Biochemist: An exposed tyrosine stands beside a hydrophobic groove between the helices of our target, a Parcubacteria group protein containing a tetrapyrrole biosynthesis glutamyl-tRNA reductase dimerisation domain.

The target is: MTQNSDLLKKNILVELGLQDLAHERQLELLNKMSDLIQKRVLLRVIKSLSVAEKEEFDKLLGKENPQEIYRYLIAKVPNIEEITDEEVINFKEEIIEHVKSLNF

The starting antibody Fv is: VH: EVQLVESGAEVKKPGSSVKVSCKASGDTSRRYIISWVRQAPGQGLEWMGGIISIFGVINYAQKFQGRVTITADESTSTAYMELSSLRSEDTAVYYCARYKLFLFGPGGYYVDTAVWGQGTTVTVSS VL: QSALTQPASVSGSLGQSVTISCTGSSSDFGAGTYISWYQQHPGKAPNLMIYDTYRRSGVSNRFSGSKSGNTASLTISGLQAEDEADYYCSSLSLFSPEVFGGGTKLTVL

Backbone model:
Amino acid sequence: MTQNSDLLKKNILVELGLQDLAHERQLELLNKMSDLIQKRVLLRVIKSLSVAEKEEFDKLLGKENPQEIYRYLIAKVPNIEEITDEEVINFKEEIIEHVKSLNF
Amino acid sequence: EVQLVESGAEVKKPGSSVKVSCKASGDTSRRYIISWVRQAPGQGLEWMGGIISIFGVINYAQKFQGRVTITADESTSTAYMELSSLRSEDTAVYYCARYKLFLFGPGGYYVDTAVWGQGTTVTVSS
Amino acid sequence: QSALTQPASVSGSLGQSVTISCTGSSSDFGAGTYISWYQQHPGKAPNLMIYDTYRRSGVSNRFSGSKSGNTASLTISGLQAEDEADYYCSSLSLFSPEVFGGGTKLTVL
């Protein structure tokens, strides 16, 4: 019914039946989801980098300069935007499906 | 590059509602934050609420909870802010702002893509 | 909603440097937050100059931001007439309300 591309705009808390949790709990969950998505993106990015590029990237991560990280990844991983979109979609699908399997 | 165009100025009576639109052009990113910020004459910036696209979450400032409704239509790349039960102190310029989300690194990153609409003047007079 | 504290006004002569402070709570400056600086000329929308401590592309290197503890600072060196504007700091995080400072009017003498 809904296309995979539409999952980016659905309220994940409503889809999981968690919209009535206290606001502080909702924020905690959203932060954890964001962290998990970022780890999945990082794994795919690292797999696409050469050994030399992995060393450069590791140094950039240590500096925590978002502009330098962004410029590096745009240049070295031209599909970074697609990878990120895919991981957001995949994560939302997996967690919604997991919750459905627990309730039925 | 993204450009944001807001709907035109409005003059409203107390007790009525206003709905401001914010249309984005030139941006293909589906990962963004939309913020609605108002500025009363001679006053500072006041956050009203916003959308976090990746999770479809909409947050409202406590001051406006119950009076503000924020929505978005991705098919037209347009966000909306509706403020009801208008009072004279709601007279302000209403801005939309859009931030691109990079989602890499601790807590996520915003890249320097923040763009603001031109502002919509809403005047509430009796 | 809490507000960040800024001086109401600062002034400086052409060619001088000025610093505008922005102070908030520990949560306004906590992990995962970005302290941003906006410049606003009369009748115009705010323009992002600095996010966290990094200058936006195309912004003059005369503008710099720093952060220590619960205080952020915007420093403008080599003041020019067009720097006369209102300056706002804000605290932004991914899932929390954006918090603005009260604004600082910069006058160039």
């Amino acid at each position: 019914m809904t296309q995979n591309s539409d999952l980016l705009k659905k309220n994940i808390l409503v889809e999981l039946g968690l919209q009535d949790l206290a606001h502080e709990r909702q924020l905690e969950l959203l932060n954890k989801m964001s962290d998990l998505i970022q780890k999945r993106v990082l794994l795919r990015v690292i797999k696409s980098l050469s050994v030399a590029e992995k060393e450069e990237f590791d140094k950039l991560l240590g500096k925590e300069n978002p502009q330098e990280i962004y410029r590096y990844l745009i240049a070295k991983v031209p599909n970074i935007e697609e990878i990120t979109d895919e991981e957001v979609i995949n994560f939302k699908e997996e967690i919604i499906e997991h919750v459905k399997s627990l309730n039925f | 590059e993204v450009q944001l165009v807001e709907s035109g100025a409005e003059v409203k009576k107390p007790g009525s509602s206003v709905k401001v639109s914010c249309k984005a052009s030139g941006d293909t990113s589906r990962r963004y934050i939309i913020s609605w910020v108002r500025q009363a004459p001679g006053q500072g910036l006041e956050w009203m609420g916003g959308i976090i696209s990746i999770f479809g979450v909409i947050n409202y400032a406590q001051k406006f909870q119950g009076r503000v409704t924020i929505t978005a239509d991705e098919s037209t790349s347009t966000a909306y802010m509706e403020l009801s039960s208008l009072r004279s102190e709601d007279t302000a310029v209403y801005y939309c702002a859009r931030y691109k989300l990079f989602l890499f690194g601790p807590g996520g990153y915003y890249v320097d893509t923040a763009v603001w609409g031109q502002g919509t003047t809403v005047t509430v007079s009796s | 909603q809490s507000a960040l504290t800024q001086p109401a006004s600062v002034s400086g002569s052409l060619g001088q440097s000025v610093t505008i402070s922005c102070t908030g709570s520990s949560s306004d400056f906590g992990a995962g937050t970005y302290i941003s600086w906006y410049q606003q000329h009369p009748g115009k929308a705010p323009n992002l100059m600095i996010y966290d401590t990094y200058r936006r592309s195309g912004v003059s290197n005369r503008f710099s931001g720093s952060k220590s503890g619960n205080t952020a600072s915007l420093t403008i060196s080599g003041l020019q007439a067009e720097d006369e504007a209102d300056y706002y700091c804000s605290s932004l995080s991914l899932f929390s309300p954006e918090v603005f400072g009260g604004g600082t009017k910069l006058t160039v003498l």

Structural biologist: All structures here are computed, and binding outcomes are predicted from them, not measured. HC and LC mark the binder's heavy and light chains, each numbered sequentially; unmarked residues are the target's.

Biochemist: HC F55 packs against I12, L30, M33, S34 and I37, while LC L94 grazes S34. Is HC F55->Q/LC L94->H a gain, loss or wash?

Structural biologist: A predicted loss. No reliable pose emerges, but glutamine probably suits that greasy patch poorly.

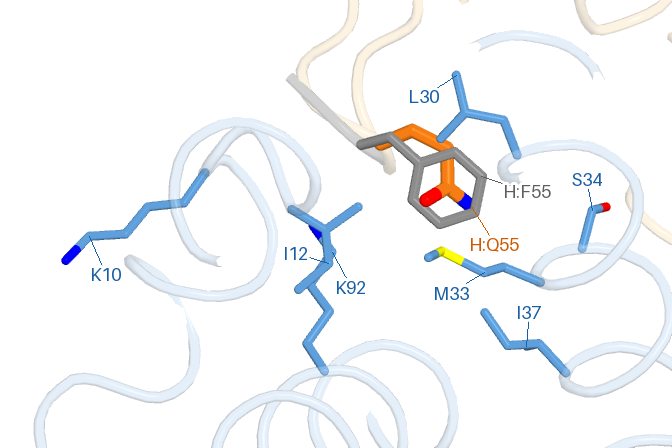
HC F55->Q near I12, L30, M33 and I37, with the old side chain gray, the new orange and target residues blue. Only one of the repeated predictions is pictured each time, with dashes for its possible hydrogen bonds; a bond that most other predictions lack is treated as absent in the text.

Biochemist: HC F102 contacts I69, L73 and that tyrosine, Y70; HC D112 brushes Q67. What's the effect of HC F102->H/HC D112->F?

Structural biologist: Negative, as modelled. The histidine only skims Y70 and E81, the phenylalanine finds no steady partner, and HC K100 loses its E81 salt bridge. Both packing and charge pairing seem to suffer.

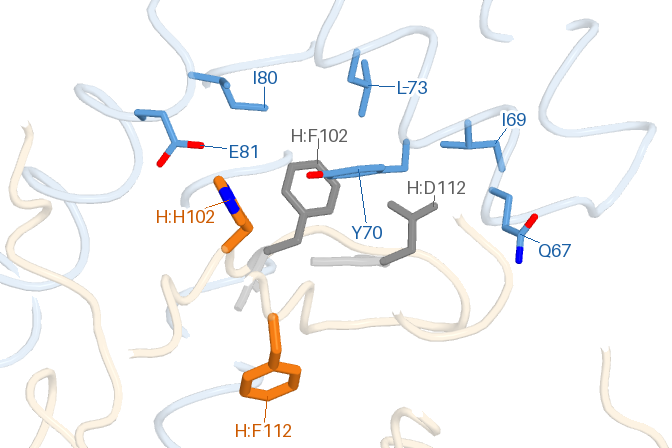
HC F102->H/HC D112->F near Q67, Y70 and E81.

Biochemist: HC Y109->F/HC V111->I changes two residues without steady target contacts. Does it strengthen binding?

Structural biologist: Yes, predicted binding improves, making this the current lead. Neither new residue engages the target, but HC L103 gains Q38 and HC F104 gains I80, suggesting that their loop, CDR-H3, settles differently.

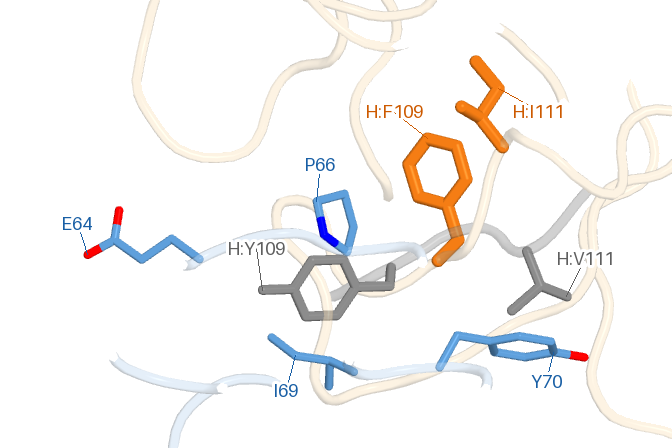
HC Y109->F/HC V111->I with P66, I69 and Y70.

Biochemist: In HC I52->L/LC D28->L/LC S57->P, only the serine starts in contact, grazing Q67 and R71. Harmful or helpful?

Structural biologist: Harmful, the prediction says. Proline grazes the same pair, while HC K100 loses its hydrogen bond to Y70. The cause may be indirect.

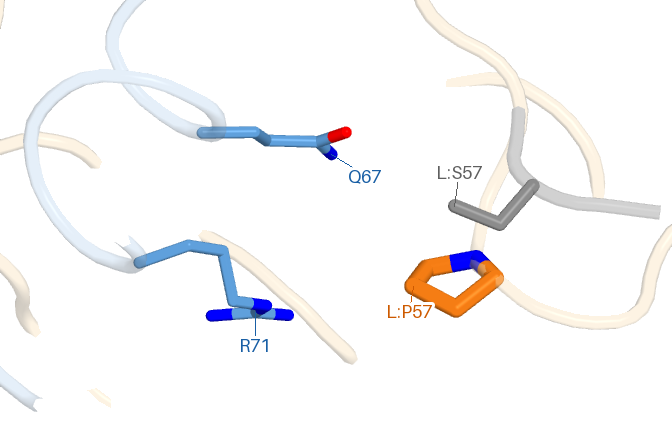
LC S57->P beside Q67 and R71.

Biochemist: HC R31 forms salt bridges with E81 and D85. Does HC R31->K reduce binding?

Structural biologist: No, predicted binding holds. Lysine keeps both bridges, so either positive side chain seems adequate. The current lead retains arginine.

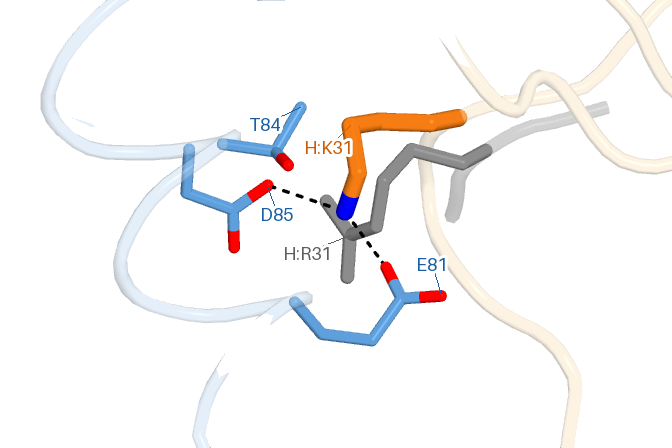
HC R31->K beside E81, T84 and D85.

Biochemist: HC L103 rests on Q38 and T84. Is binding diminished with HC L103->F?

Structural biologist: No, it is predicted to be enhanced, and the swap is kept. Phenylalanine adds S34, I37 and V88, plus a backbone hydrogen bond to Q38. The larger ring probably fills the groove better.

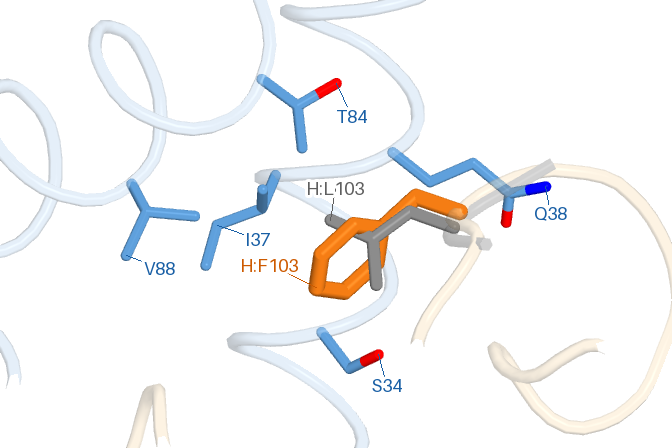
HC L103->F among S34, I37, Q38, T84 and V88.

Biochemist: HC V57 touches L30, HC T113 has no steady contact, and LC S96 skims L27. Gain, loss or wash for HC V57->I/HC T113->V/LC S96->Q?

Structural biologist: A computed loss. Isoleucine keeps L30 and glutamine leans on L27, but HC F103 loses its hydrogen bond to Q38, which may contribute.

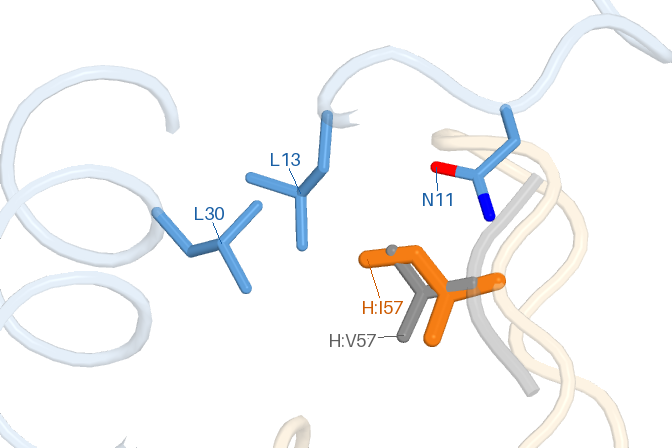
HC V57->I near L13 and L30.

Biochemist: HC F104 lies against V41, L42, F57, I69 and L73; HC G108 and LC G32 lack steady contacts. What's the effect of HC F104->Y/HC G108->T/LC G32->N?

Structural biologist: Positive, by prediction, so all three join the current lead. The tyrosine sits differently, against Y70, L73, I74, I80 and T84, and hydrogen-bonds to E81. Threonine bonds to S34, while asparagine finds no partner. Pairing with the groove's polar edges plausibly helps, though no swap is isolated.

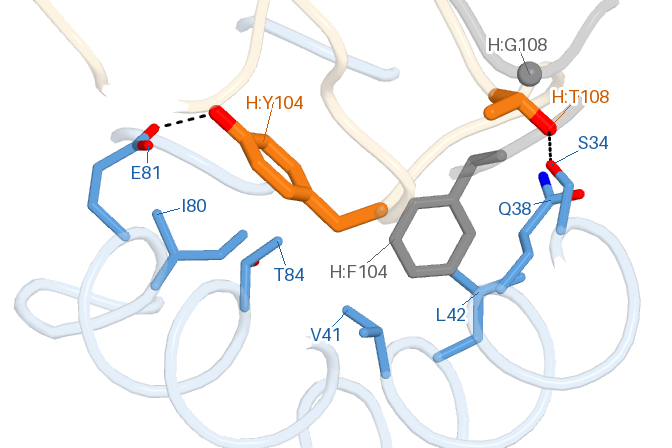
HC F104->Y/HC G108->T near S34, I80 and E81, with the old binder overlaid on the new pose.

Biochemist: HC R31->T/HC Y104->Q/LC S57->Y replaces that new tyrosine, the arginine bridging E81 and D85, and the serine grazing Q67 and R71. Is binding stronger than the current lead's?

Structural biologist: No, predicted binding weakens greatly. Threonine touches T84 and D85 without salt bridges, glutamine reaches only P66, and LC Y57 meets R71. Losing both charge and a buried ring probably outweighs that addition.

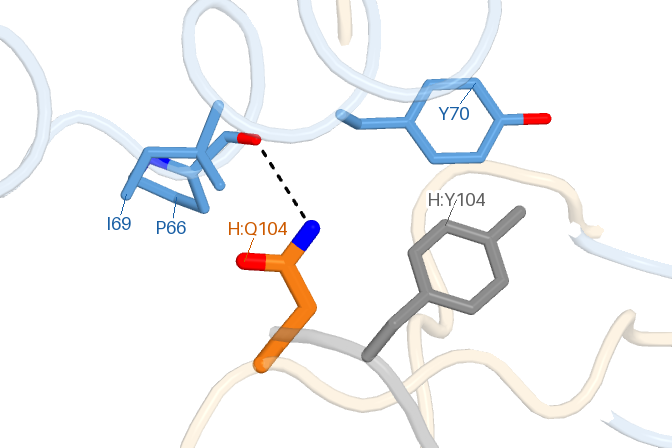
HC Y104->Q near P66, I69 and Y70, with the old binder overlaid on the new pose.

Biochemist: HC S53 brushes L8 and K9; HC Y110 lies on Q67 and Y70. Is HC S53->I/HC Y110->L harmful or helpful?

Structural biologist: Very harmful, as modelled. Isoleucine gains nothing, leucine trades Q67 for P66, and LC Y51 loses its Q67 hydrogen bond. The ring may support that corner, though crowding by isoleucine is also possible.

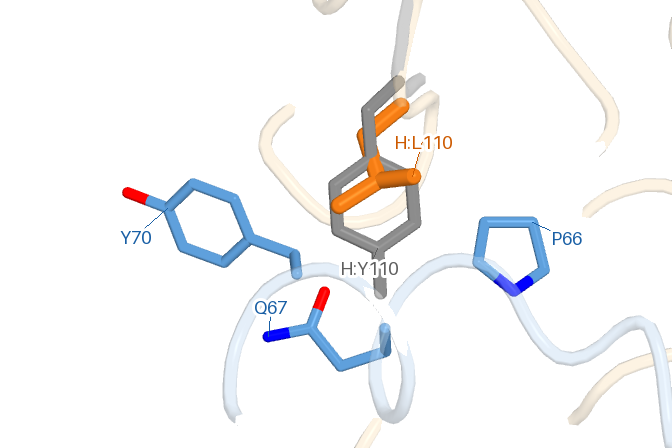
HC Y110->L beside P66, Q67 and Y70.

Biochemist: HC F103 and HC Y104 span the groove from I37 to I80, and HC F109 skims Y70. Does HC F103->P/HC Y104->F/HC F109->Y reduce binding?

Structural biologist: Yes, sharply in the prediction. Proline keeps only T84, and HC F104 touches V41, L73 and I80 without the E81 bond. HC Y109 bonds to S34 and Q38, apparently too little to offset an emptier groove.

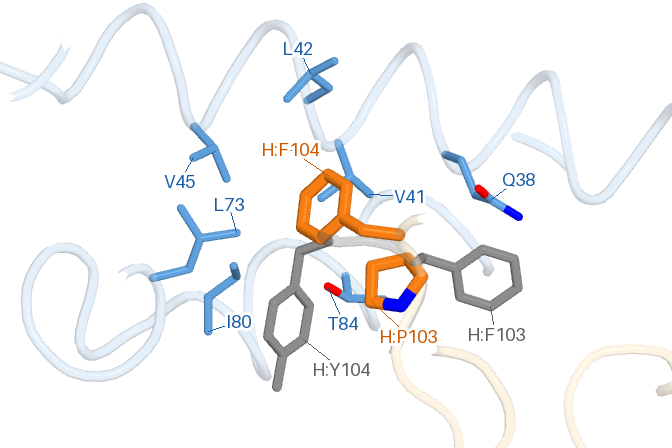
HC F103->P/HC Y104->F near V41, L73, I80 and T84.

Biochemist: HC G56 grazes L8 through N11, HC F102 touches Y70, and the HC G105 backbone bonds to Q38. Is binding diminished with HC G56->Q/HC F102->Y/HC G105->F?

Structural biologist: Yes, it is expected to fall. The Y70 and Q38 contacts survive, glutamine meets K9 and K10, and phenylalanine takes over I69 from HC P106. Perhaps the loops need glycine's flexibility.

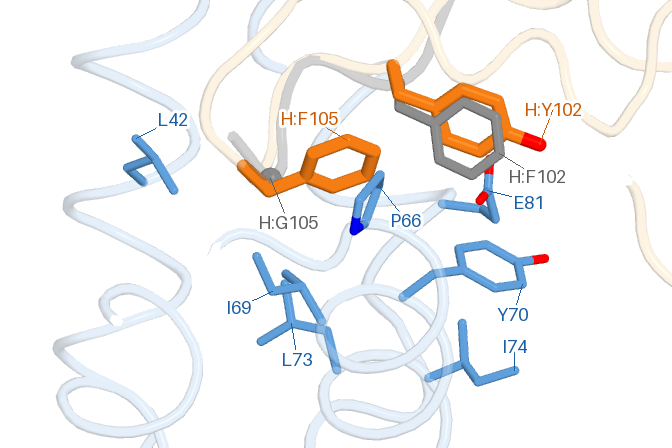
HC F102->Y/HC G105->F near I69, Y70 and L73.

Biochemist: HC F55 covers I12, L30, M33 and I37, HC D112 bonds to Q67, and LC F95 contacts L30, N31 and S34. Gain, loss or wash for HC F55->Y/HC D112->Y/LC F95->I?

Structural biologist: A large predicted loss, although HC Y55 adds hydrogen bonds to L30 and S34. HC Y112 lies on Q67 and Y70 without the old bond, and isoleucine shifts toward H23 and L27. Burying a hydroxyl may be costly, but any of the three could be responsible.

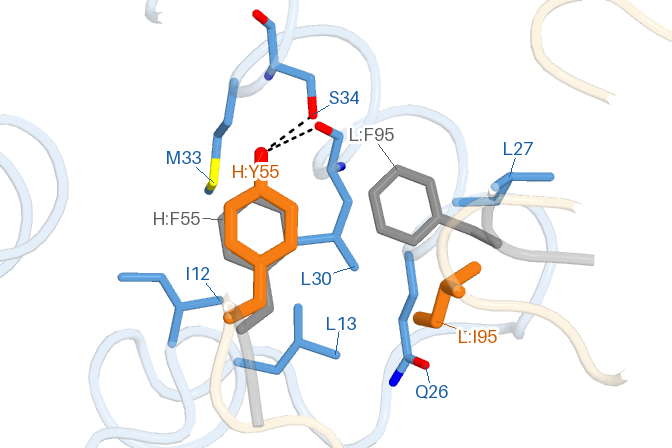
HC F55->Y/LC F95->I near I12, L27, L30 and S34.

Biochemist: LC Y54 rests against P66. What's the effect of LC Y54->F?

Structural biologist: Neutral, as computed. Phenylalanine keeps P66, so the hydroxyl looks dispensable. The current lead stays unchanged.

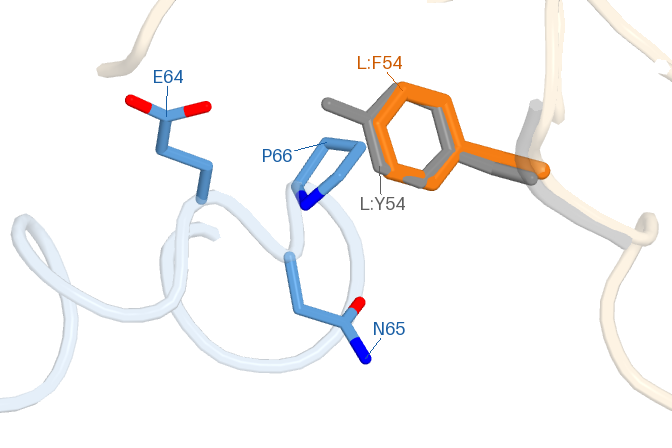
LC Y54->F beside E64, N65 and P66.

Biochemist: HC F103->L/HC Y104->F changes just the two groove rings, one reaching I37 and V88, the other bonding to E81. Does this step strengthen binding?

Structural biologist: No, predicted binding is far weaker. Leucine holds only T84, and phenylalanine returns to V41, L42, F57, I69 and L73. The pair evidently matters, probably through both filling and hydrogen bonding.

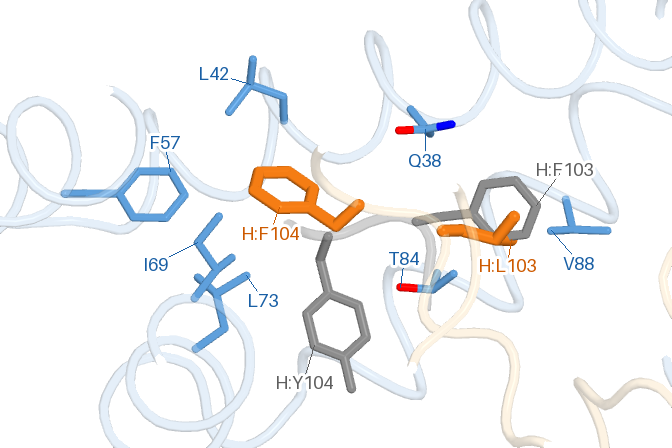
HC F103->L/HC Y104->F near L42, F57, L73 and T84.

Biochemist: HC P106 sits on P66, I69 and Y70. Is changing it along with those rings, HC F103->L/HC Y104->F/HC P106->S, harmful or helpful?

Structural biologist: Very harmful, by prediction. Leucine merely skims the groove, phenylalanine moves toward V45, F57 and L61, and serine just brushes Q38 and E64. Lost packing is the likely cause, though serine's share is unclear.

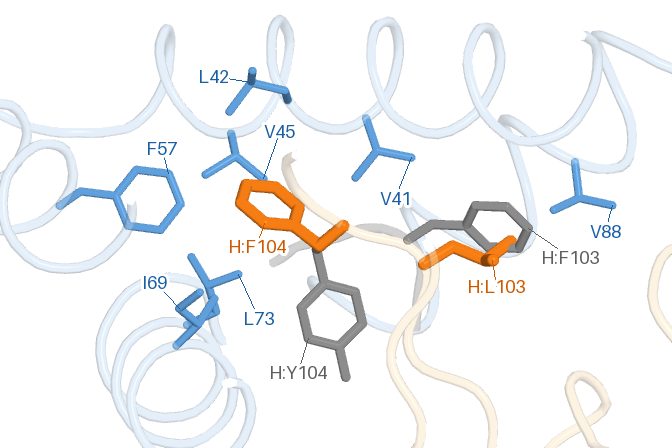
HC F103->L/HC Y104->F near V41, V45, F57 and V88.

Biochemist: Which design comes out best overall?

Structural biologist: The one carrying HC L103->F/HC F104->Y/HC G108->T/HC Y109->F/HC V111->I/LC G32->N, which is predicted to bind far better than the start.

Its sequence is: VH: EVQLVESGAEVKKPGSSVKVSCKASGDTSRRYIISWVRQAPGQGLEWMGGIISIFGVINYAQKFQGRVTITADESTSTAYMELSSLRSEDTAVYYCARYKLFFYGPGTFYIDTAVWGQGTTVTVSS VL: QSALTQPASVSGSLGQSVTISCTGSSSDFGANTYISWYQQHPGKAPNLMIYDTYRRSGVSNRFSGSKSGNTASLTISGLQAEDEADYYCSSLSLFSPEVFGGGTKLTVL

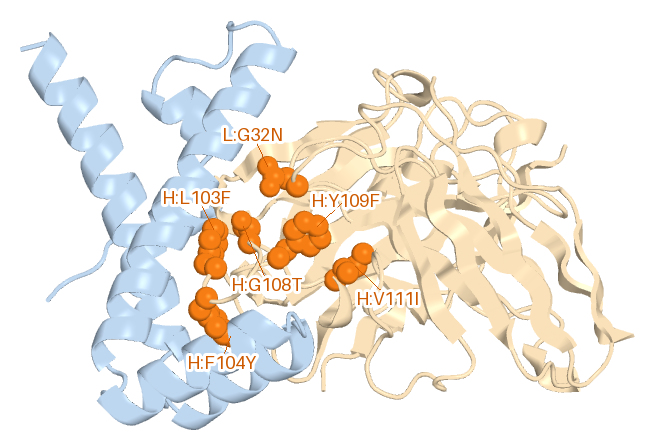
The final complex, with the target pale blue, the binder pale orange and changed side chains as orange spheres.

Biochemist: So what does this target want from a binder?

Structural biologist: The predictions favor a CDR-H3 that fills the groove with aromatic rings: HC F103 against I37 and V88, the only gain traced to a single swap, and HC Y104 reaching E81 with its hydroxyl. Less directly, they support HC T108 bonding to S34, HC F102 and HC Y110 on Y70, and HC F55 and LC F95 around L30. Either arginine or lysine serves at HC 31, facing E81 and D85, and either tyrosine or phenylalanine at LC 54.

They disfavor combinations that shrink the interface rings, replace them with polar side chains or add bulk at HC G56 and HC G105. Extra hydrogen bonds elsewhere do not appear to make up for lost packing in the groove.